# Covering the mixed greasy and charged face of an alpha amylase

## The surface to be covered

The face of the target that this binder covers is a patchwork. Greasy and aromatic side chains form much of it, arginines and acidic residues break it up, and exposed strand edges offer backbone to pair with. The target is an alpha amylase from Chitinophagaceae, possibly one domain of the full protein; alpha amylases break down starch. The binder is a 94-residue miniprotein. No binding has been measured for anything described here: structures and effects alike are computed predictions.

Target sequence: MSTEFSTVAWAKDATMYEVNIRQYTQEGTFKAFAKHLPRLKEMGVTLLWLMPITPISKKVRQGTLGSYYASSSYTSINPEFGTLDDFKQLVTEAHQLGFKIIIDWVANHTGWDHHWTIEHPDWMMKDEAGNFTEKNGWHDVIDLNFDVPQMRTALIDAMRFWVTECDIDGFRCDMAHLVPPPSF

Starting binder sequence: GALRVTIRPVRPDGRRPVLPIITADDGDGRYGPFVFLRDPDDPNRLYIYLSVPVSDDDPDLYRLAPLAPYDPFRDDPDEVARTVAARAEAVRAR

Folding the sequences together gives this model.
């Protein structure tokens, strides 16, 4: 059965552009990226998808810079890219130019020094020996324990933070793949 | 490999609007991942899309293919996940 449904009106014609903040400019910051918004608008881009903007765990890190997807906090900005106010300003400028903006969201796992590993160790999956674990062969992350209702609430509250505090338009959700360069 | 989609129902108290947590195992990563857009007028309603590359020559550009609406307070997440998976497979087959 074909299922037609109402959708967000602007999404039908959206052209989404993937943005790696670290790599888009030499500076690698929200402020530097924002200077390119008029050019991207002229190109016909209407939706900006930002690769992860949260800080990267240092513990059990893959490579010198680590995986963008091995987060150390769900509600903080990676200080390489700027401050929370810098991000809010980017969102405001993007909206004024008619863009929509979404961020990457990695719901399955965190990095090894995510603050929940200390504050809420029972929110993390553990093996029989009590060590933090993951099931996909990604040694730089820890799987979240979705049997814990308080963890699920905290994760949703973290997503709500970006919507209410920063006025983003949505999320891109995936298993945590680091795409450039392909290292997995 | 077949696309496998799991929507983890996150309704800890049933009274707060919740955003879905979706994970997917697409097997090869050739298509872009799922995109959720919030309804501008209904905080409890989301729309799920598949990001589809525009061409091999423009690796950073995507279109959005609609898959399903989702209301975490009303919809069965397993039913939505099956709909999402089936429609994503149809889009990938094009």
């Amino acid at each position: 059965m074909s299922t037609e449904f109402s959708t967000v009106a602007w999404a039908k014609d959206a052209t989404m552009y993937e943005v790696n903040i670290r790599q888009y400019t030499q500076e690698g910051t929200f402020k530097a990226f924002a200077k390119h918004l008029p050019r991207l608008k002229e190109m016909g881009v209407t939706l900006l998808w930002l690769m992860p903007i949260t800080p990267i765990s240092k513990k059990v890190r893959q490579g010198t810079l680590g995986s963008y997807y091995a987060s150390s906090s769900y509600t903080s900005i990676n200080p390489e890219f700027g401050t929370l106010d810098d991000f809010k300003q980017l969102v405001t400028e993007a909206h004024q130019l008619g863009f929509k903006i979404i961020i990457d969201w990695v719901a399955n796992h965190t990095g090894w020094d995510h603050h929940w590993t200390i504050e809420h160790p029972d929110w993390m999956m553990k093996d029989e020996a009590g060590n933090f674990t993951e099931k996909n062969g990604w040694h730089d992350v820890i799987d979240l324990n979705f049997d814990v209702p308080q963890m699920r609430t905290a994760l949703i509250d973290a997503m709500r933070f970006w919507v209410t505090e920063c006025d983003i338009d949505g999320f891109r959700c995936d298993m945590a793949h680091l795409v450039p360069p392909p290292s997995f | 490999g077949a696309l496998r989609v799991t929507i983890r129902p996150v309704r800890p108290d049933g009274r707060r609007p919740v955003l879905p947590i979706i994970t997917a195992d697409d097997g090869d990563g050739r298509y872009g991942p799922f995109v959720f857009l919030r309804d501008p007028d209904d905080p409890n309603r989301l729309y799920i899309y598949l990001s589809v590359p525009v061409s091999d020559d423009d690796p950073d550009l995507y279109r959005l293919a609609p898959l399903a609406p989702y209301d975490p307070f009303r919809d069965d997440p397993d039913e939505v996940a099956r709909t999402v998976a089936a429609r994503a497979e149809a889009v990938r087959a094009r």

Three target regions matter most. The first is a greasy floor around Met16, Leu47, Trp49 and Ile102, with Trp10 and Phe5 nearby. The second is a helical region running from Arg152 to Thr164, with Phe146 close by. The third is the stretch from Asp167 to Ala176. The binder's third strand (Phe34 to Arg38) pairs with target backbone at Phe171 and Cys173. Its long first loop lies along the helical region, and its fifth strand pairs with Met16 and Glu18. Each mutant below is compared with the working design, the best version so far.

## Third strand, first loop and the Glu18 corner

The first mutant is Leu37→His + Pro69→Met. Next to the working design, it is predicted to bind the target worse, so neither edit is kept. Binder Leu37 rests on target Trp10; His37 still does, and also reaches Lys100 and Asp169. Met69 keeps Pro69's contact with Phe5 and adds Glu4. The binder shifts, however, and the first loop loses contacts with Phe146, Thr153 and Met159. A more polar side chain beside Trp10 may be part of the cause, but the pair cannot be separated.

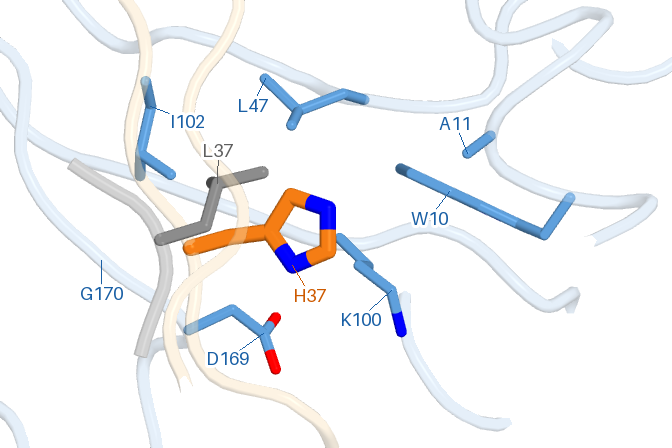
Binder edit Leu37→His near target residues Trp10, Leu47, Lys100 and Asp169, with the old side chain gray, the new one orange and the target's residues blue. In every panel, a dashed line is a polar contact in that particular model; a bond that most other predictions lack is treated as absent in the text.

Next comes Arg16→Phe + Pro69→Asn. The mutant's predicted affinity probably stays level with that of the working design, which remains unchanged. Arg16, in the first loop, forms a salt bridge with target Asp157 but also sits near the like charge of Arg160. Phe16 finds no lasting partner, while Asn69 stays against Phe5. The binder shifts again and loses a few loop contacts. The nearby Arg160 may leave the original salt bridge worth little.

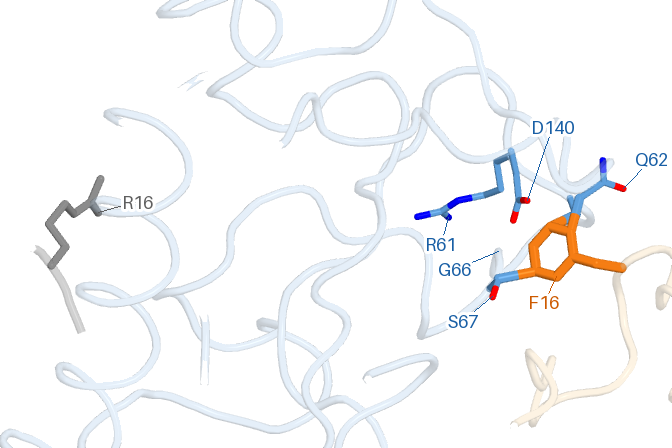
Binder edit Arg16→Phe, with the old binder laid onto the new pose and target residues Arg61, Gln62, Gly66, Ser67 and Asp140 drawn.

Leu19→Phe + Thr23→Ile vs. the working design: predicted stronger. Both edits are carried forward. Residue 19 lies in the first loop against target Met159 and Phe171, and Phe19 keeps both partners. On the second strand, Thr23 sits against Met175, whereas Ile23 only grazes Met175 and Ala176. A larger aromatic side chain at 19 plausibly suits its greasy neighbors better, though the effect of Ile23 is not isolated.

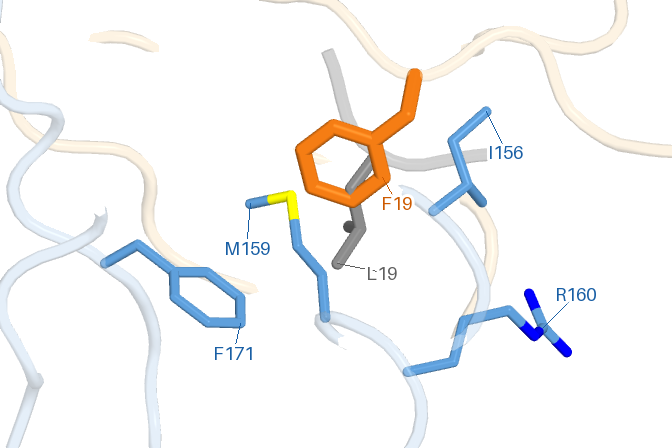
Binder edit Leu19→Phe beside target residues Ile156, Met159, Arg160 and Phe171.

The same loop position changes again in Phe19→Ile + Leu67→Ile. Verdict on the scored mutant: a predicted loss, and Phe19 and Leu67 both stay. Ile19 still meets Met159 and Phe171, and residue 67, on the fifth strand, touches Phe5 only lightly before and after. The list of partners therefore does not explain the drop. Ile19 is smaller than Phe19 and not aromatic, which may weaken the same contacts.

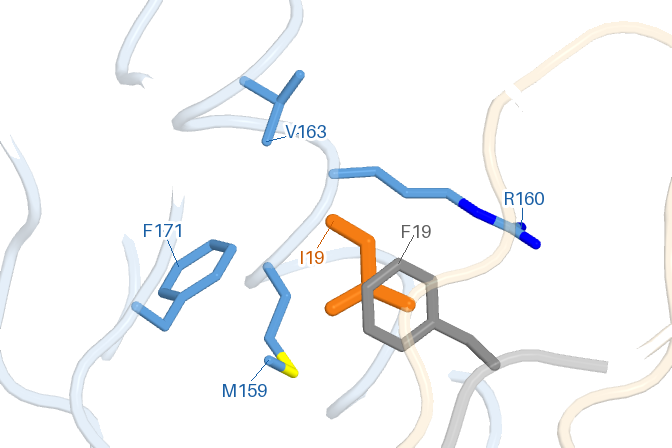
Binder edit Phe19→Ile, with the old binder laid onto the new pose, near target residues Met159, Arg160, Val163 and Phe171.

Pro33→Ser + Asp60→His touches two separate edges of the interface. Per the model, it probably boosts affinity for the target, and both edits join the working design. Pro33 has only light contact with Arg172 and Cys173; Ser33 hydrogen-bonds to Arg172 and rests against it. At the other edge, Asp60 lies on Tyr17 and pairs through its backbone with Glu18, placing two negative charges close together. His60 keeps the contact and the pairing, and hydrogen-bonds to Glu18. Relief of that repulsion is a likely contributor, but Ser33 may share the credit.

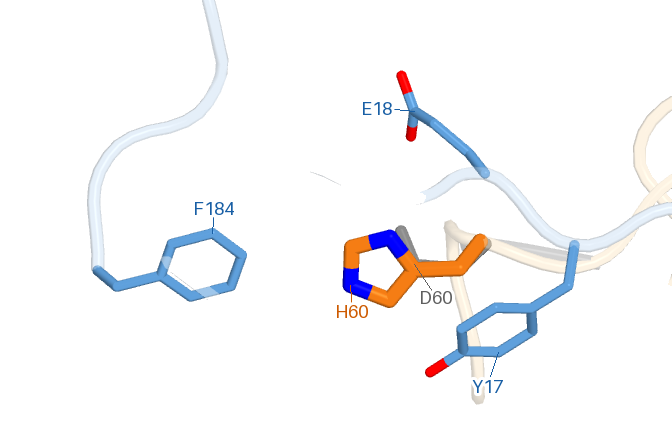
Binder edit Asp60→His at target residues Tyr17, Glu18 and Phe184.

## The helix end and the strand beside Asp167

Entry for the Pro59→Phe + Arg87→Leu mutant of this binder. Verdict: a severely impaired binder, by prediction. The working design stands. In it, Pro59 lightly touches Glu18, and Arg87, on the binder's helix, hydrogen-bonds to the backbone of target Thr3 and lies near Phe5. The model places neither new side chain reliably at the interface, so the contacts cannot say why the loss is so large or which edit causes it.

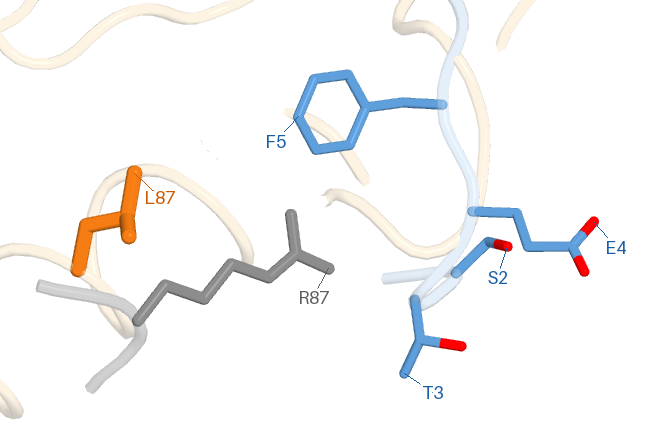
Binder edit Arg87→Leu, with the mutant laid onto the earlier design's pose, near target residues Ser2, Thr3, Glu4 and Phe5.

Next to the working design, the Val18→Phe + Tyr31→Gln mutant is predicted to bind the target about equally well, and it is not adopted. Val18, in the first loop, brushes Arg160; Phe18 brushes Arg160 and Ile156. Residue 31 has no lasting target contact in either form. Elsewhere Arg16 regains its salt bridge with Asp157, while Arg87 loses its bond to Thr3. With so little contact at either edited position, a small effect is unsurprising.

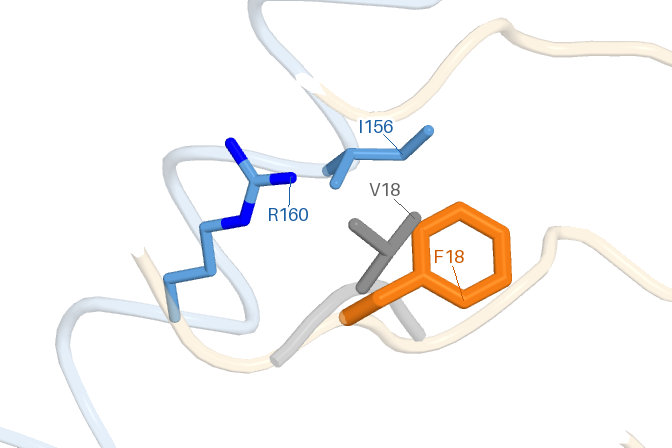
Binder edit Val18→Phe near target residues Ile156 and Arg160.

On the third strand, two neighbors change together: Leu37→Phe + Arg38→Lys. The mutant's predicted affinity probably sinks below that of the working design, so Leu37 and Arg38 stay. Phe37 keeps Trp10 and gains Leu47 and Ile102. Arg38 starts with much more: a salt bridge with Asp167, a hydrogen bond to the backbone of Ile168, backbone pairing with Asp169 and contact with Val163. Lys38 keeps only a faint touch on Asp169. Losing those polar contacts probably outweighs the extra greasy ones.

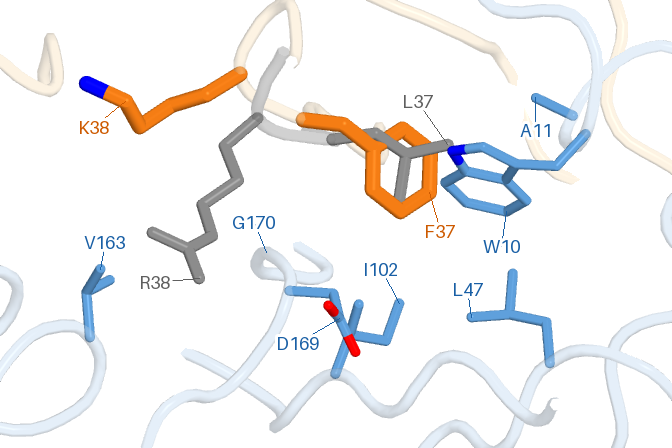
Binder edits Leu37→Phe and Arg38→Lys near target residues Trp10, Leu47, Ile102, Val163 and Asp169.

Ile22→Trp + Arg38→Trp vs. the working design: predicted weaker, and neither edit is kept. Residue 22, on the second strand, has only slight contact either way, with Met175 before and Ala176 after. Trp38 retains the backbone pairing with Asp169 but loses the salt bridge, the bond to Ile168 and the contact with Val163. An uncharged side chain cannot replace Arg38's attraction to Asp167, which is a likely part of the loss.

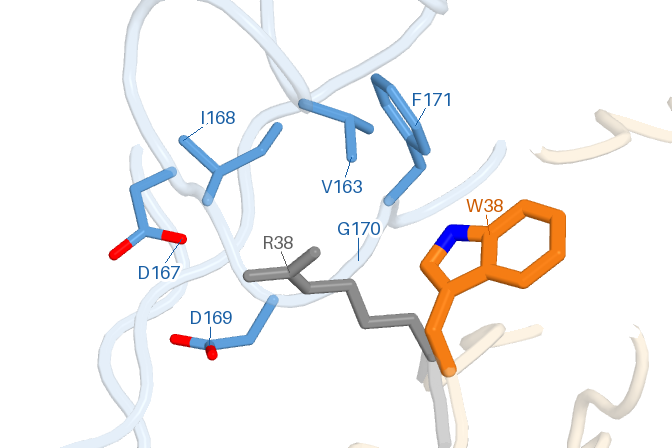
Binder edit Arg38→Trp near target residues Val163, Asp167, Ile168, Asp169 and Phe171.

## The first loop, the second strand and their surroundings

Pro17→Phe + Pro69→Lys is scored next. Verdict: neutral, as predicted affinity goes, and the working design is unchanged. Pro17 lightly touches Arg160, while Phe17 settles against Val163 and Thr164. On the fifth strand, Lys69 holds Phe5 more loosely than Pro69 does. The gain at one end may offset the loss at the other, but the contacts do not settle it.

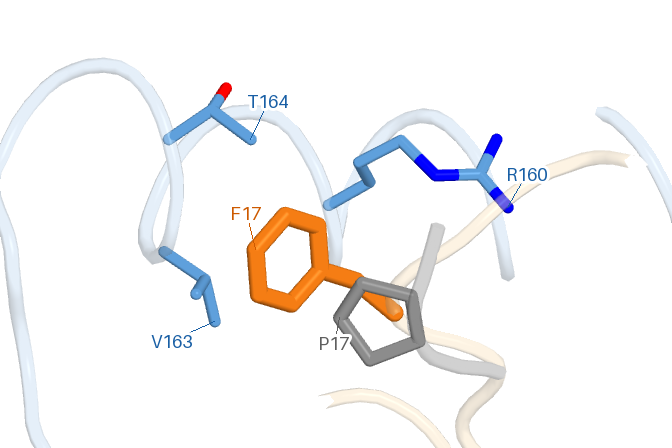
Binder edit Pro17→Phe near target residues Arg160, Val163 and Thr164.

Per the model, Asp13→Tyr + Leu67→Gln probably does not alter affinity for the target, and it is left out. Asp13, in the first loop, forms a salt bridge with Arg160; Tyr13 merely skims Thr153. Gln67 touches Phe5 as lightly as Leu67 does. Losing a salt bridge without a predicted penalty suggests that this one contributes little.

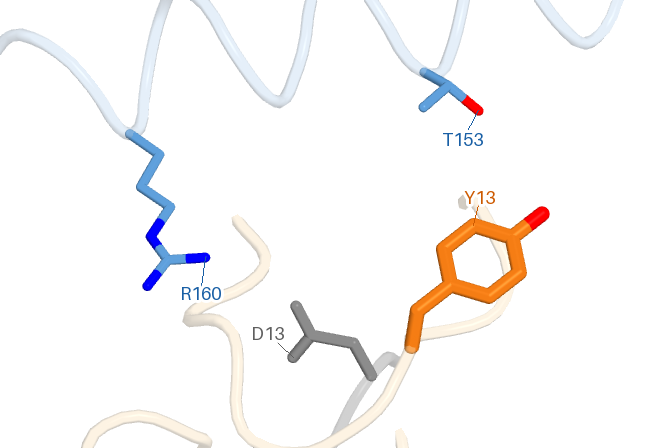
Binder edit Asp13→Tyr near target residues Thr153 and Arg160.

Entry for the Ile23→Val + Ser51→Gly mutant of this binder. Verdict: an equivalent binder, by prediction, so Ile23 and Ser51 remain. Ile23 now lies against Phe146, while Val23 makes only slight contact with Met175. Residue 51, on the fourth strand, grazes Met16 in both forms. Val10 and Tyr31 pick up contacts with Arg152 and Met175, which may compensate for the smaller side chain at 23.

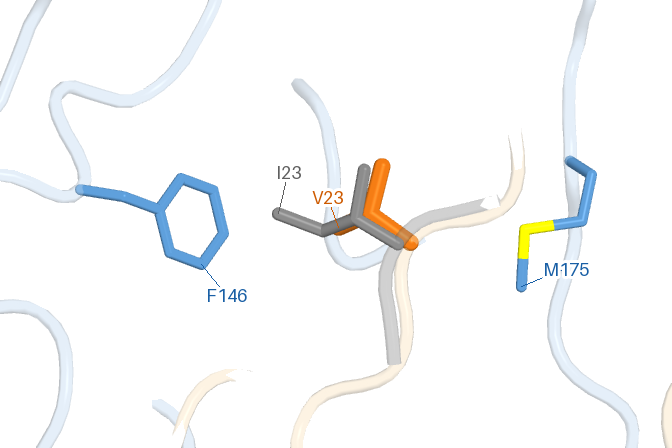
Binder edit Ile23→Val near target residues Phe146 and Met175.

Next to the working design, the Ile21→Leu + Arg87→Lys mutant is predicted to bind the target about equally well; it is not adopted. Leu21 keeps Ile21's greasy partners, Phe146, Leu155 and Ile156, and adds Arg152. The two side chains are similar in size and polarity, which fits a small effect. Lys87 loses Arg87's contacts with Thr3 and Phe5, so those contacts alone do not seem essential.

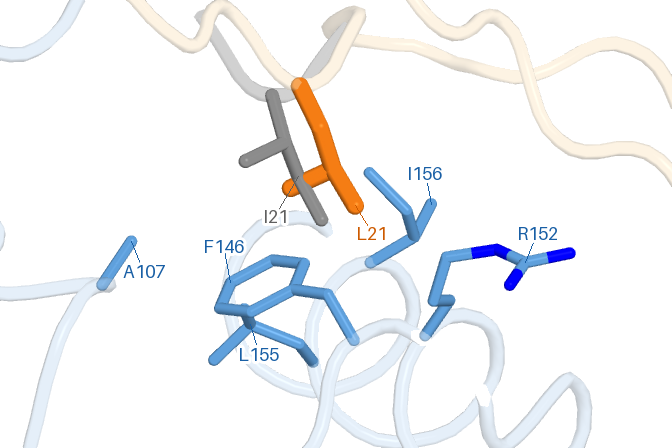
Binder edit Ile21→Leu near target residues Ala107, Phe146, Arg152, Leu155 and Ile156.

## The central strands and the Phe146 edge

With Arg38→Asn + His60→Asp, the mutant's predicted affinity probably sinks below that of the working design, which keeps Arg38 and His60. Asn38 holds only the backbone pairing with Asp169. Asp60 still meets Tyr17 and pairs with Glu18, but brings back the like charge there. Both changes are plausible causes, and the pair does not divide the blame.

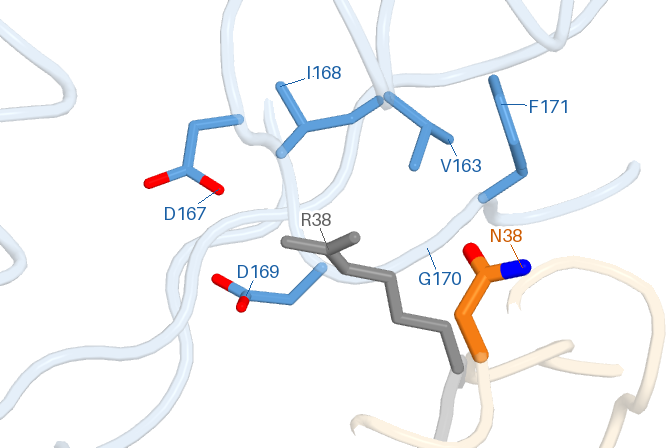
Binder edit Arg38→Asn near target residues Val163, Asp167, Ile168, Asp169 and Phe171.

Val35→Phe + His60→Arg vs. the working design: predicted weaker, and both edits are dropped. Val35 faces the greasy floor at Met16 and Ile102, next to Arg172. Phe35 keeps all three partners and adds Trp49. Arg60 hydrogen-bonds to Tyr17 and keeps the backbone pairing with Glu18, though not the hydrogen bond that His60 makes to Glu18. The contacts do not clearly explain the loss.

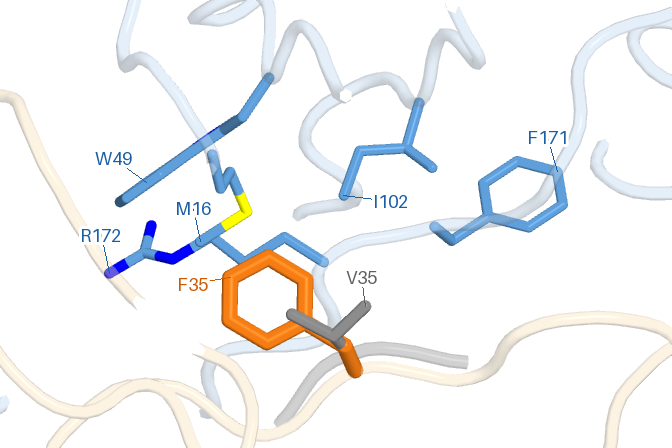
Binder edit Val35→Phe near target residues Met16, Trp49, Ile102 and Arg172.

Phe36→Leu + Tyr49→Phe is scored next. Verdict: a predicted gain, and both edits are carried forward. Leu36 keeps the backbone pairing with Phe171 and the contact with Cys173. On the fourth strand, Tyr49 rests on Ala11, while Phe49 reaches Phe5 and Val8 as well. Removing a polar hydroxyl probably suits this greasy spot, although the contribution of Leu36 is not separated.

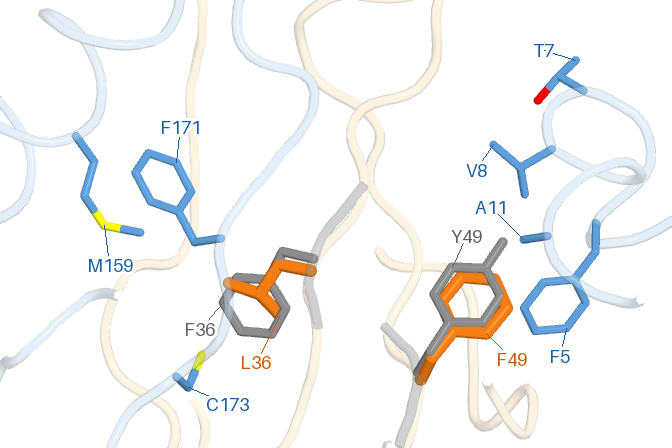
Binder edits Phe36→Leu and Tyr49→Phe near target residues Phe5, Val8, Ala11, Phe171 and Cys173.

Per the model, Leu37→Asn + Arg38→Lys probably lowers affinity for the target, and by a large margin. The working design stays as it is. Asn37 gives up Trp10 for a faint touch on Val8. Lys38 does better here than beside Phe37, with salt bridges to Asp167 and Asp169 and hydrogen bonds to the backbone of Asp167 and Ile168. Even so, the binder shifts and Phe19 loses Val163 and Phe171. Polar Asn37 is the likelier culprit, though it is never tried alone.

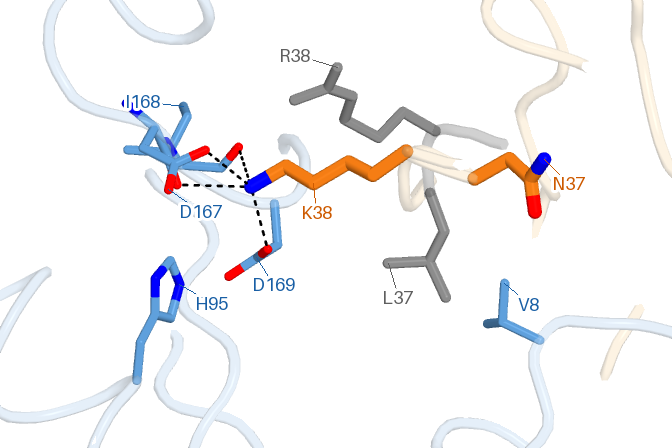
Binder edits Leu37→Asn and Arg38→Lys, with the old binder laid onto the new pose, near target residues Val8, His95, Asp167, Ile168 and Asp169.

Entry for the Arg8→Tyr + Asp25→Glu mutant of this binder. Verdict: an improved binder, by prediction, and both edits are kept. Arg8 hydrogen-bonds to the backbone of Phe146, Pro180 and Pro181, but lies near the like charge of Arg152. Tyr8 gives up those bonds and rests on Phe146 and Arg152. On the second strand, Asp25 pairs with Ala176 and contacts His177, while Glu25 contacts Leu178 instead. Less repulsion at Arg152 may help, but the role of Glu25 remains open.

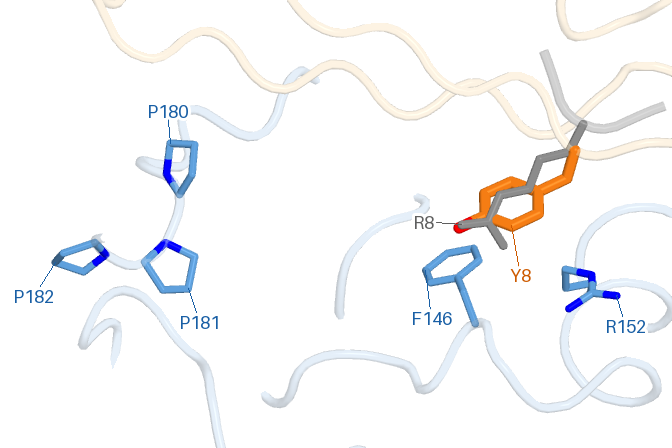
Binder edit Arg8→Tyr near target residues Phe146, Arg152, Pro180, Pro181 and Pro182.

## The finished design

The last working design is the best overall, and its predicted affinity is far above that of the starting binder. It carries Arg8→Tyr, Leu19→Phe, Thr23→Ile, Asp25→Glu, Pro33→Ser, Phe36→Leu, Tyr49→Phe and Asp60→His. The model is confident about its interface, which is not evidence that it binds.

Final binder sequence: GALRVTIYPVRPDGRRPVFPIIIAEDGDGRYGSFVLLRDPDDPNRLYIFLSVPVSDDDPHLYRLAPLAPYDPFRDDPDEVARTVAARAEAVRAR

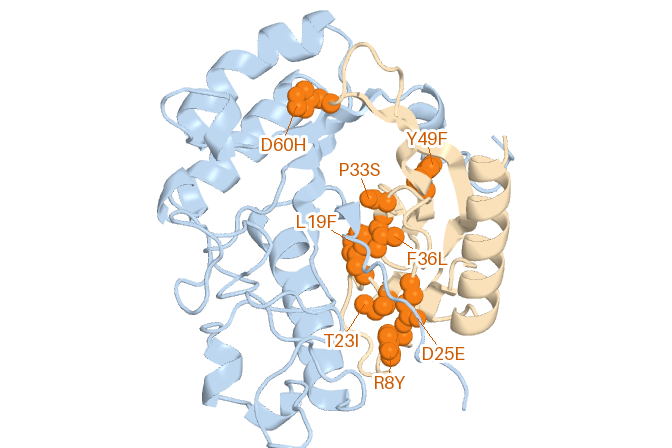
The whole final complex, with the target pale blue, the binder pale orange and the side chains that differ from the start shown as orange spheres.

## What this target wants from a binder

The predictions favor a third strand that is greasy at 37 and positively charged at 38. Leu37 sits on Trp10, and every mutant that replaces it, with His, Phe or Asn, is predicted to be weaker. Arg38 answers Asp167, and Lys, Trp and Asn all appear in weaker mutants. Every one of these edits has a partner, so the pattern is stronger than any single case. Val35 is best left alone on present evidence, and Leu36 is acceptable.

Around that strand, the predictions favor aromatic side chains at 19, against Met159 and Phe171, and at 49, near Phe5, Val8 and Ala11. Position 21 wants a greasy side chain, and Ile and Leu look interchangeable. Tyr8 suits the Phe146 edge, and Ser33 can hydrogen-bond to Arg172. At 60, His is favored next to Glu18; Asp brings like charges together, and Arg offers no predicted advantage.

The rim is more forgiving. Edits at 13, 16, 17, 18 and 67 can leave predicted affinity level, as can Asn or Lys at 69 and Lys at 87. What the predictions advise against is polar replacement of Leu37, loss of Arg38, negative charge beside Glu18, and the untested-alone combination of Phe59 with Leu87. Added contacts are not a reliable guide by themselves: Phe35 and Phe37 both gain neighbors in mutants predicted to be weaker.